Researcher: An arginine sits between hydrophobic and acidic side chains on the strands of our target, a DUF1934 domain-containing protein from Lactococcus.

The target sequence is: MIIRNRIIIDGQEEFIRETFDGEVKKLGSKIALYYKNAEEEKVLIKFDEKELSMTRYAEKPVVMRFHKEMSTHTIYEGLGRLEIVTDGFHMDEGLNHVKLKYRLSQNDIPIGEYRMRIDWKRS

The starting nanobody is: QVKLEESGGGSVQTGGSLRLTCAASGRTSSLLNTGWFRQAPGKEREFVSGIYFFLSSTGYADSVKGRFTISRDNAKNTVDLQMNSLKPEDTAIYYCAASTRLRGLSRSTNYDYWGQGTQVTVSS

Modelled complex:
């Protein structure tokens, strides 16, 4: 399973590519991806054609929701409430990838722009 | 209000391994990024590796990919850099840096707090 992030903050661009051993399951109409991240936290990604959620099972779970048609938010220790606007959302189950384009802001102040692509192996 | 202290530096032969530790103290709950930088004599400080705490995502300079691994222990407030297959070109002073703002990993100007550095020397 490969996760690619393109991160643009203050006009500075970074590319991050990570590879994880993960599992893929179909849960009703959604696809679920399970893996451990670099901090050895269990991560659950669930998505369909409209939304994706990423849950990191740290000591206190951190949930990020991305929705094609509405703004979402997340609460993160040290930052507080972050608003998430998803500008692009594309799922291709046949090619085993999902792509997101989103923006983060805090108190209506833009933080950055993000593009995330997740590729998984067929079972 | 955040202090960083590096440890684990030293001398090794080519092909050897070292593990660096960055210990953070003070208001560590406000930290959002930690990075490792290095500076060889006569060169500018360069990015080695970093971690976004918010994203739990790790980045590496091309020159260290596959050889170095960054990891975080939130309970201990430490960030480690495991350095394997060391080369003479890896000889430098290694610095830990941290930020309380969501910033990019690779630019030293994005970091608010810096350690004093630890020497890594790789002999041929």
């Amino acid at each position: 399973m490969i996760i690619r992030n393109r991160i643009i903050i203050d006009g500075q661009e970074e590319f991050i590519r990570e590879t994880f051993d993960g599992e893929v399951k179909k849960l009703g109409s959604k696809i679920a991806l399970y893996y451990k991240n670099a901090e050895e936290e269990k991560v659950l990604i669930k998505f369909d054609e409209k939304e994706l959620s990423m849950t990191r099972y740290a000591e206190k779970p951190v949930v990020m929701r991305f929705h094609k048609e509405m703004s979402t938010h997340t609460i993160y220790e040290g930052l507080g409430r972050l608003e998430i606007v998803t500008d692009g959302f594309h799922m291709d189950e046949g090619l085993n990838h999902v792509k997101l384009k989103y923006r983060l802001s805090q108190n209506d102040i833009p933080i950055g722009e993000y593009r995330m692509r997740i590729d998984w192996k067929r079972s | 209000q955040v202090k960083l202290e590096e440890s684990g530096g030293g001398s090794v032969q080519t092909g050897g391994s070292l593990r660096l530790t960055c210990a953070a103290s003070g208001r560590t709950s406000s930290l959002l990024n930690t990075g490792w930088f290095r500076q060889a004599p006569g060169k500018e400080r360069e990015f080695v590796s970093g971690i976004y705490f918010f994203l739990s995502s790790t980045g590496y300079a091309d020159s260290v990919k596959g050889r170095f691994t960054i990891s975080r222990d939130n309970a201990k407030n430490t960030v480690d850099l495991q350095m394997n297959s060391l080369k003479p070109e890896d000889t430098a002073i290694y610095y830990c840096a941290a930020s309380t703002r969501l910033r990019g990993l690779s630019r030293s100007t994005n970091y608010d707090y810096w350690g004093q550095g630890t020497q890594v020397t790789v002999s041929s």

Modeller: That is target Arg56, which hydrogen-bonds to the binder's CDR2 backbone. All structures and outcomes here are predictions, untested by experiment. Numbering is sequential along each chain, not by an antibody scheme.

Researcher: Binder Leu55 rests on target Ile7 and Tyr114, Ser56 hydrogen-bonds to target Asn37 and Glu39, and Leu105's backbone to target Glu14. What does p.Leu55Ile + p.Ser56Asp + p.Leu105Phe do?

Modeller: It ranks far lower than the start, with no reliable placement. Aspartate may repel target Glu39, though no mutation is isolated.

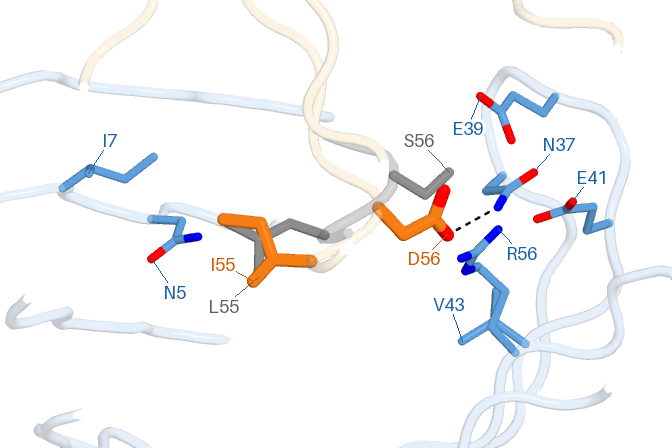
Mutations p.Ser56Asp + p.Leu55Ile, old side chains gray and new orange, with target Ile7, Asn37 and Glu39 in blue. In every panel, a dashed line is a polar contact in that particular model; the text counts only contacts that most of the models share.

Researcher: And p.Phe53Ile + p.Phe54Tyr + p.Arg103Gln? Both phenylalanines bond to target Arg56 through their backbones, Phe54 nestles among target Met64, Tyr76, Leu82 and Leu104, and Arg103 pairs with target Asp10.

Modeller: Predicted binding is far worse, and the complex is uncertain. Burying a hydroxyl or removing the salt bridge could be responsible.

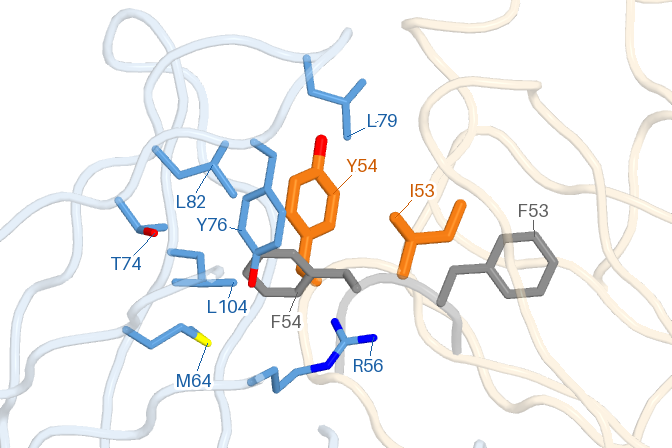
Mutations p.Phe54Tyr + p.Phe53Ile near target Arg56, Met64 and Tyr76.

Researcher: Take p.Ser29Arg + p.Phe54Asp + p.Asn110Gly. Besides that same Phe54, it replaces a serine grazing target Glu77 and Gly78, and an asparagine bonded to target Gln12.

Modeller: This variant ranks far lower and cannot be placed confidently. A charge in the hydrophobic pocket is probably costly.

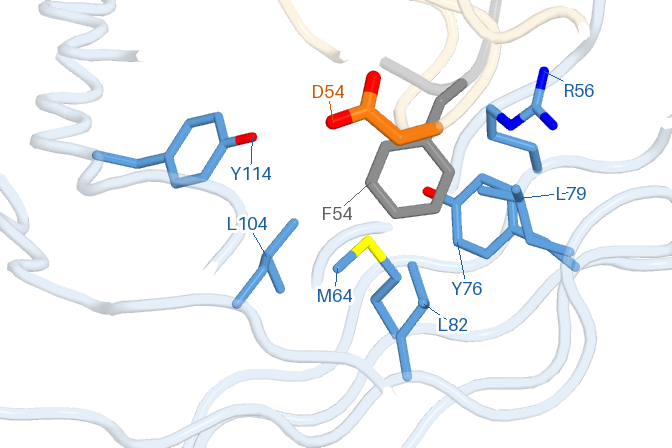
Mutation p.Phe54Asp among target Met64, Tyr76 and Leu82.

Researcher: What about p.Phe54Leu + p.Ser56Gly + p.Thr58Ala? Binder Ser56 also leans on target Arg56, and Thr58 bonds to target Glu18 through backbone and side chain.

Modeller: It ranks far higher and becomes the running best. Leu54 retains target Tyr76, Leu82 and the Arg56 bond, Gly56 only brushes the surface, and Ala58 keeps its backbone bond. Binder Tyr52 shifts from target Ile16 to Ile9 and Tyr114. Smaller side chains may let CDR2 settle, but the credit belongs to the set.

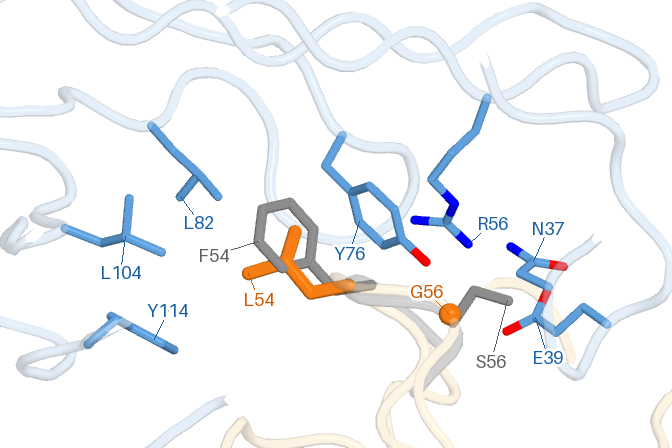
Mutations p.Phe54Leu + p.Ser56Gly with target Asn37, Arg56 and Tyr76.

Researcher: From there, p.Leu32Tyr + p.Leu54Tyr + p.Gly56Glu changes two of those residues, plus a leucine lying on target Tyr76 and Leu79. How does it fare?

Modeller: Far lower in rank, without a dependable structure. The tyrosines may crowd the hydrophobic patch, and glutamate may repel target Glu39.

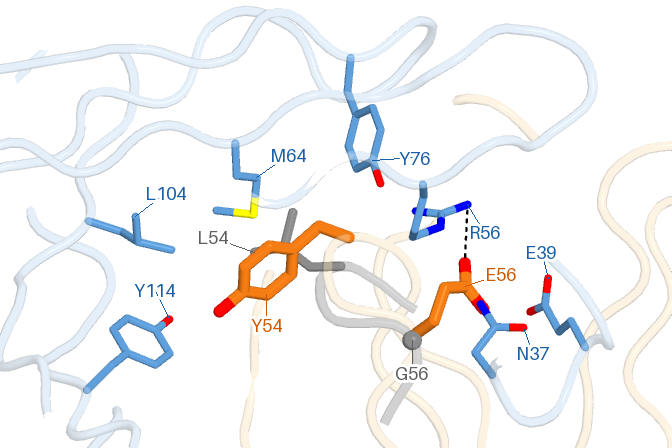
Mutations p.Leu54Tyr + p.Gly56Glu near target Glu39, Arg56 and Tyr76.

Researcher: Binder Gly104 hardly reaches target Glu14. What happens with p.Gly104Val?

Modeller: It is predicted to bind better and is carried forward. Valine lies against target Gln12 and Glu14, while binder Tyr52 swaps target Ile9 and Tyr114 for Glu14 and Ile16. A compact side chain plausibly fills vacant space along the strand.

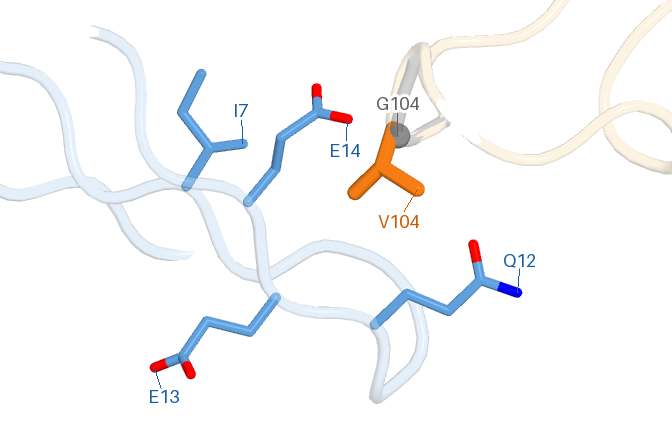
Mutation p.Gly104Val beside target Gln12 and Glu14.

Researcher: And p.Gly56Gln, where glycine skims target Glu18, Asn37, Ala38, Glu39 and Arg56?

Modeller: That ranks far lower. Glutamine presses on target Arg56, binder Phe53 loses its backbone bonds to target Arg56 and Tyr76, and binder Ile51 leaves target Glu39. The added side chain seems to dislodge the loop.

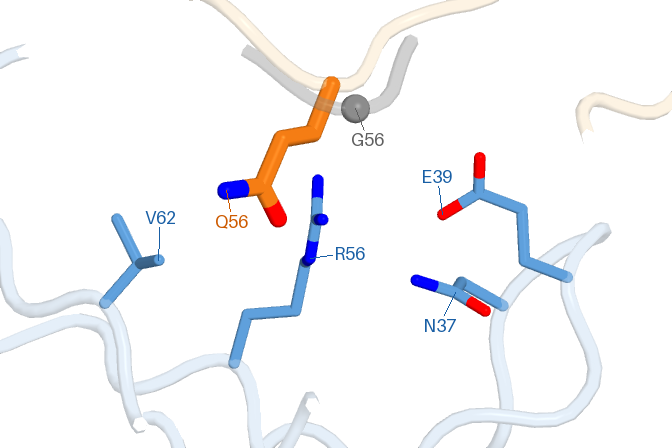
Mutation p.Gly56Gln with target Asn37, Glu39 and Arg56.

Researcher: Consider p.Phe53Val + p.Leu55Lys + p.Arg103Lys. The old residues supply those backbone bonds, packing on target Ile7 and Tyr114, and the bridge to target Asp10.

Modeller: Predicted binding is worse. Lys103 preserves the bridge, but Val53 loses the bond to target Tyr76. Lys55 bonds to target Asn5 and Tyr102 amid methionines, where burying its charge may cost more than the bonds repay.

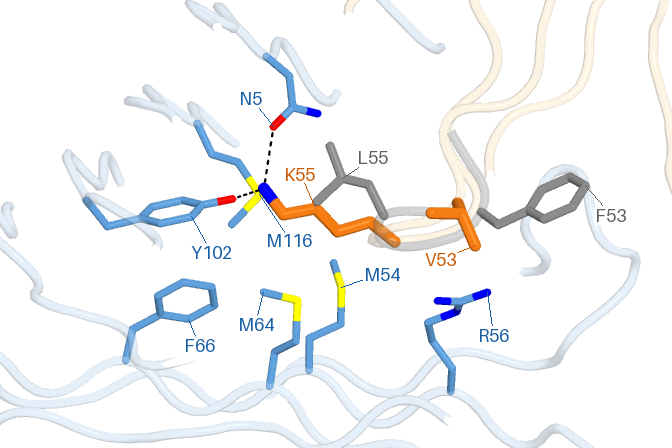
Mutations p.Leu55Lys + p.Phe53Val near target Asn5, Met64 and Tyr102.

Researcher: How about p.Leu32Met + p.Arg103Leu + p.Asn110Gln, at positions touching target Tyr76 and Leu79, Asp10, and Gln12 respectively?

Modeller: It ranks lower. Met32 keeps leucine's partners, but Leu103 merely grazes target Ile9, and Gln110 finds no lasting contact. The lost salt bridge and hydrogen bond are the likely cost.

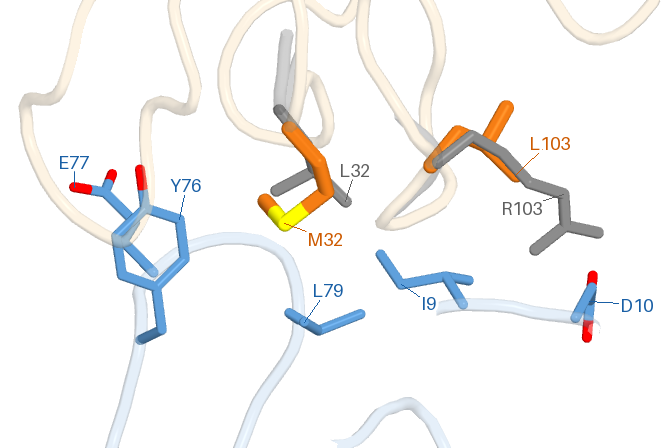
Mutations p.Leu32Met + p.Arg103Leu with target Asp10, Tyr76 and Leu79.

Researcher: What of p.Phe53Leu + p.Gly59Lys + p.Val104Arg? Phe53 bonds to target Arg56 and Tyr76, Gly59 brushes target Ile16, and Val104 covers target Gln12 and Glu14.

Modeller: The variant ranks far lower. No trustworthy complex emerges, so contacts cannot explain why.

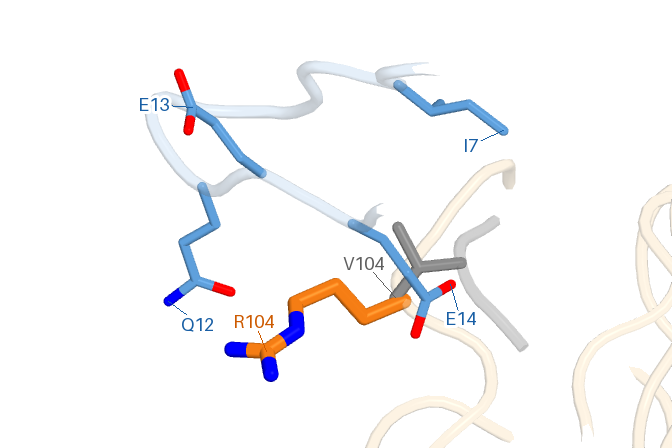
Mutation p.Val104Arg beside target Gln12, Glu13 and Glu14.

Researcher: Binder Ile51 touches target Glu39, and Tyr52 touches target Ile7, Glu14 and Ile16. Suppose they change with the lightly contacting glycine, in p.Ile51Val + p.Tyr52Ala + p.Gly56Leu?

Modeller: It is predicted to bind far worse, with no settled orientation. Alanine probably gives up packing while leucine crowds the loop.

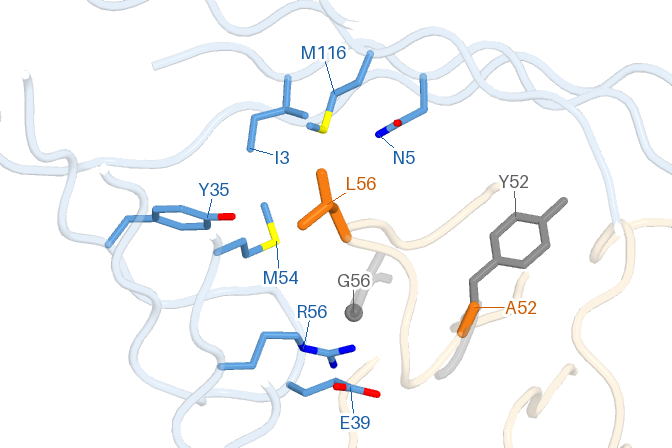
Mutations p.Gly56Leu + p.Tyr52Ala near target Glu39, Met54 and Arg56.

Researcher: And p.Leu31Ile + p.Tyr52Met + p.Leu105Ile? Leu31 has no stable partner, while Tyr52 and Leu105 each touch and hydrogen-bond to target Glu14.

Modeller: This ranks higher, giving a new running best. Ile31 still lacks a partner, and Met52 keeps only target Ile7. Ile105 holds target Glu14 and adds Ile16, while binder Leu55 gains target Met64. Improved hydrophobic fit may outweigh tyrosine's lost bond, though individual contributions are unresolved.

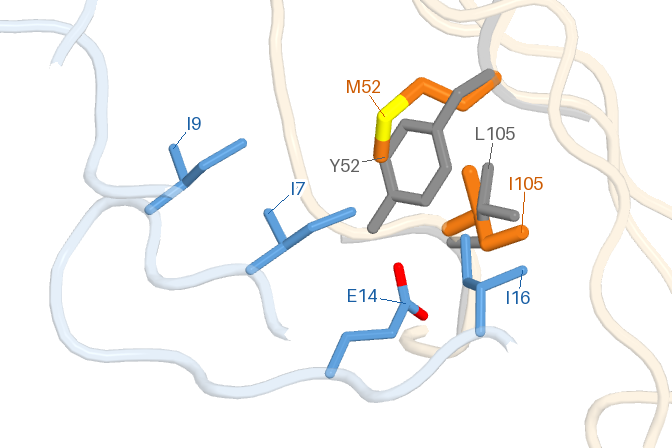
Mutations p.Tyr52Met + p.Leu105Ile against target Ile7, Glu14 and Ile16.

Researcher: Binder Gly56 skims target Arg56, Ser57 contacts target Ile16 and Glu18, and Ala58's backbone bonds to that glutamate. What follows from p.Gly56Ala + p.Ser57His + p.Ala58Arg?

Modeller: A far lower rank. Ala56 meets target Arg56, His57 bonds to target Asn5 and Glu18, and Arg58 bridges to target Glu39, which loses its packing with binder Arg72. Crowding may cancel the added bonds.

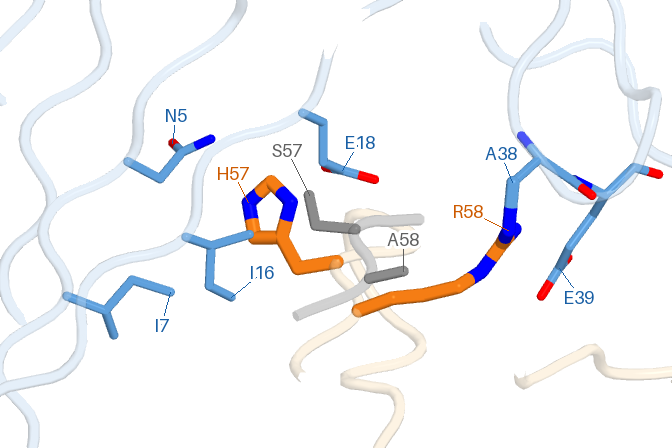
Mutations p.Ser57His + p.Ala58Arg with target Asn5, Glu18 and Glu39.

Researcher: What about p.Met52Lys + p.Leu55Tyr + p.Ile105Leu? Met52 sits on target Ile7, Leu55 on target Met64 and Tyr114, and Ile105 on target Glu14 and Ile16.

Modeller: Modelled binding is far worse. Lys52 pairs with target Glu14 and Tyr55 bonds to target Tyr102, but binder Phe53 and Ser106 each lose a backbone bond, and Leu105 misses target Ile16. The new polar contacts may pull both loops out of position.

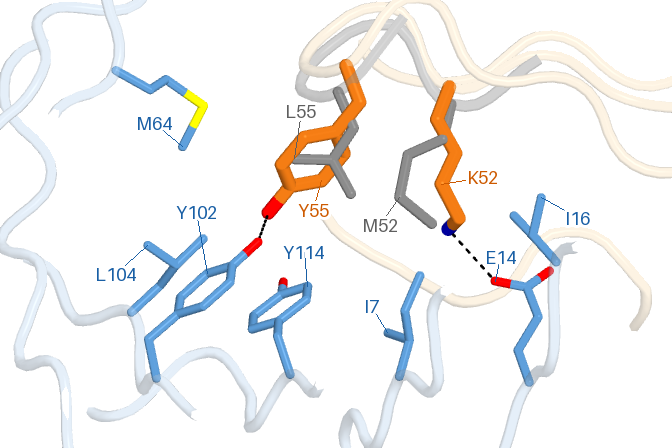
Mutations p.Leu55Tyr + p.Met52Lys near target Glu14, Tyr102 and Tyr114.

Researcher: How does p.Val104Gln do, replacing the valine on target Gln12 and Glu14?

Modeller: It ranks far lower. Glutamine bonds to the backbone of target Ile9 and touches Gln12 and Phe15, but binder Asn110 loses its bond to target Gln12, and binder Leu55 leaves target Tyr114. A long polar side chain seems to disturb its neighbours, which would also fit the arginine variant.

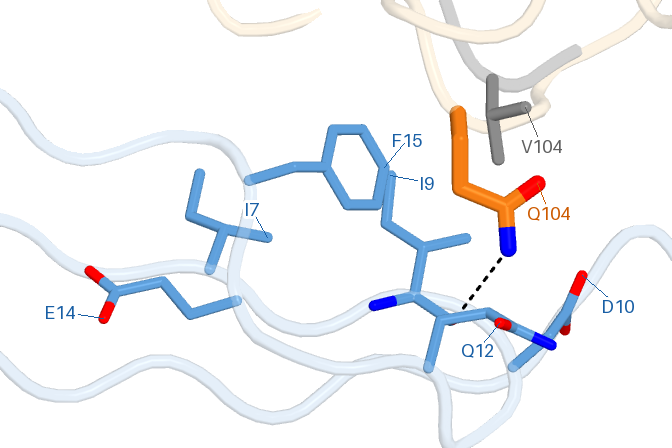
Mutation p.Val104Gln among target Ile9, Gln12 and Phe15.

Researcher: And p.Leu32Phe + p.Gly56Phe + p.Asn110Asp? Those positions now cover target Tyr76 and Leu79, brush target Arg56, and bond to target Gln12.

Modeller: Its rank is far lower. Phe32 keeps only target Leu79, and Asp110 disengages. Phe56 pushes against target Asn37, Met54 and Arg56, and binder Leu54's backbone bond switches from target Arg56 to Tyr76. Bulk replacing glycine is again a suspect.

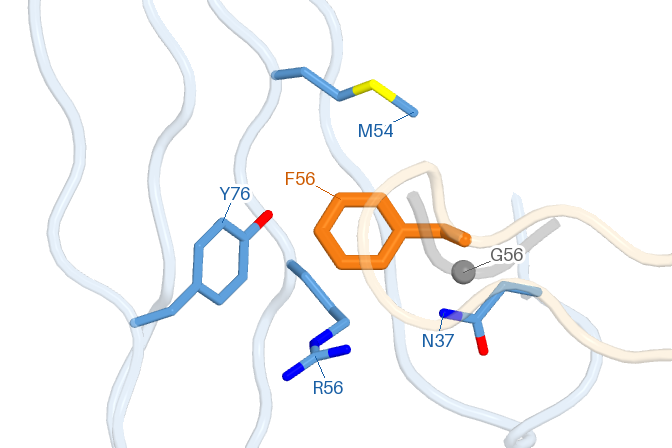
Mutation p.Gly56Phe against target Asn37, Met54 and Arg56.

Researcher: What does p.Leu55Tyr do alone, where leucine rests on target Met64 and Tyr114?

Modeller: It is predicted to bind worse. Tyrosine keeps both partners and bonds to target Tyr102, while target Ile16 trades binder Ser57 for Met52. The larger ring may shift CDR2.

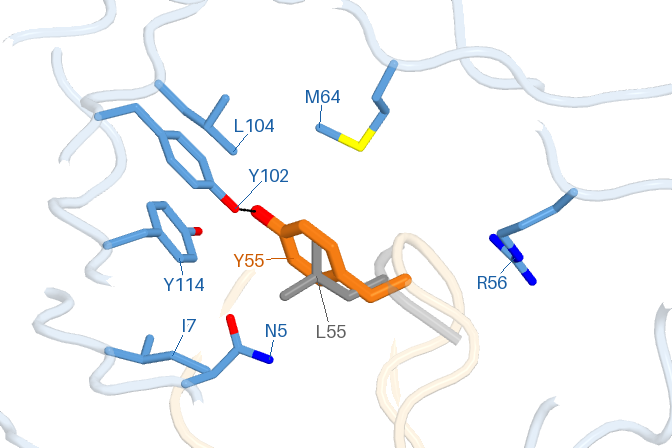
Mutation p.Leu55Tyr with target Met64, Tyr102 and Tyr114.

Researcher: Which design ranks highest overall?

Modeller: The one carrying p.Leu31Ile + p.Tyr52Met + p.Phe54Leu + p.Ser56Gly + p.Thr58Ala + p.Gly104Val + p.Leu105Ile. It ranks far higher than the start, with a confidently predicted interface.

Its sequence is: QVKLEESGGGSVQTGGSLRLTCAASGRTSSILNTGWFRQAPGKEREFVSGIMFLLGSAGYADSVKGRFTISRDNAKNTVDLQMNSLKPEDTAIYYCAASTRLRVISRSTNYDYWGQGTQVTVSS

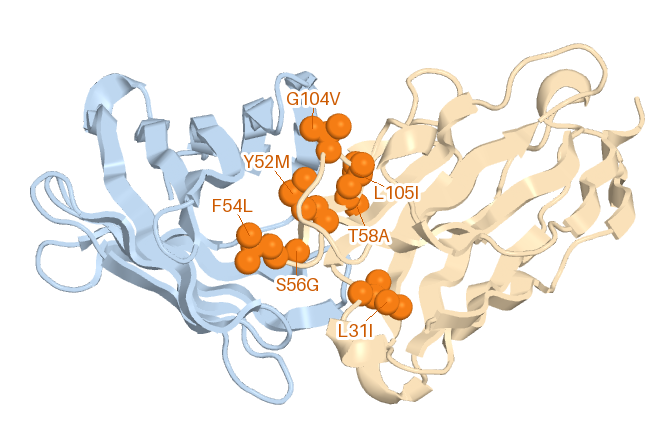
The final complex, target pale blue and binder pale orange, with side chains differing from the start as orange spheres.

Researcher: So what does this target want from a binder?

Modeller: The predictions favor a compact CDR2, with backbone bonds from binder positions 53, 54 and 58 to target Arg56, Tyr76 and Glu18. Leucines at binder 32, 54 and 55 suit the hydrophobic patch, methionine at 52 covers target Ile7, and glycine at 56 appears to leave room for close approach.

In CDR3, they favor branched hydrophobic side chains at 104 and 105, backbone bonds from 105 and 106 to target Glu14, Arg103 paired with target Asp10, and Asn110 bonded to target Gln12.

Single mutations argue against glutamine at binder 56 or 104 and tyrosine at 55. Combined variants also suggest avoiding other side chains at 56, charges at 54 or 55, and new polar contacts that come at the expense of backbone bonds.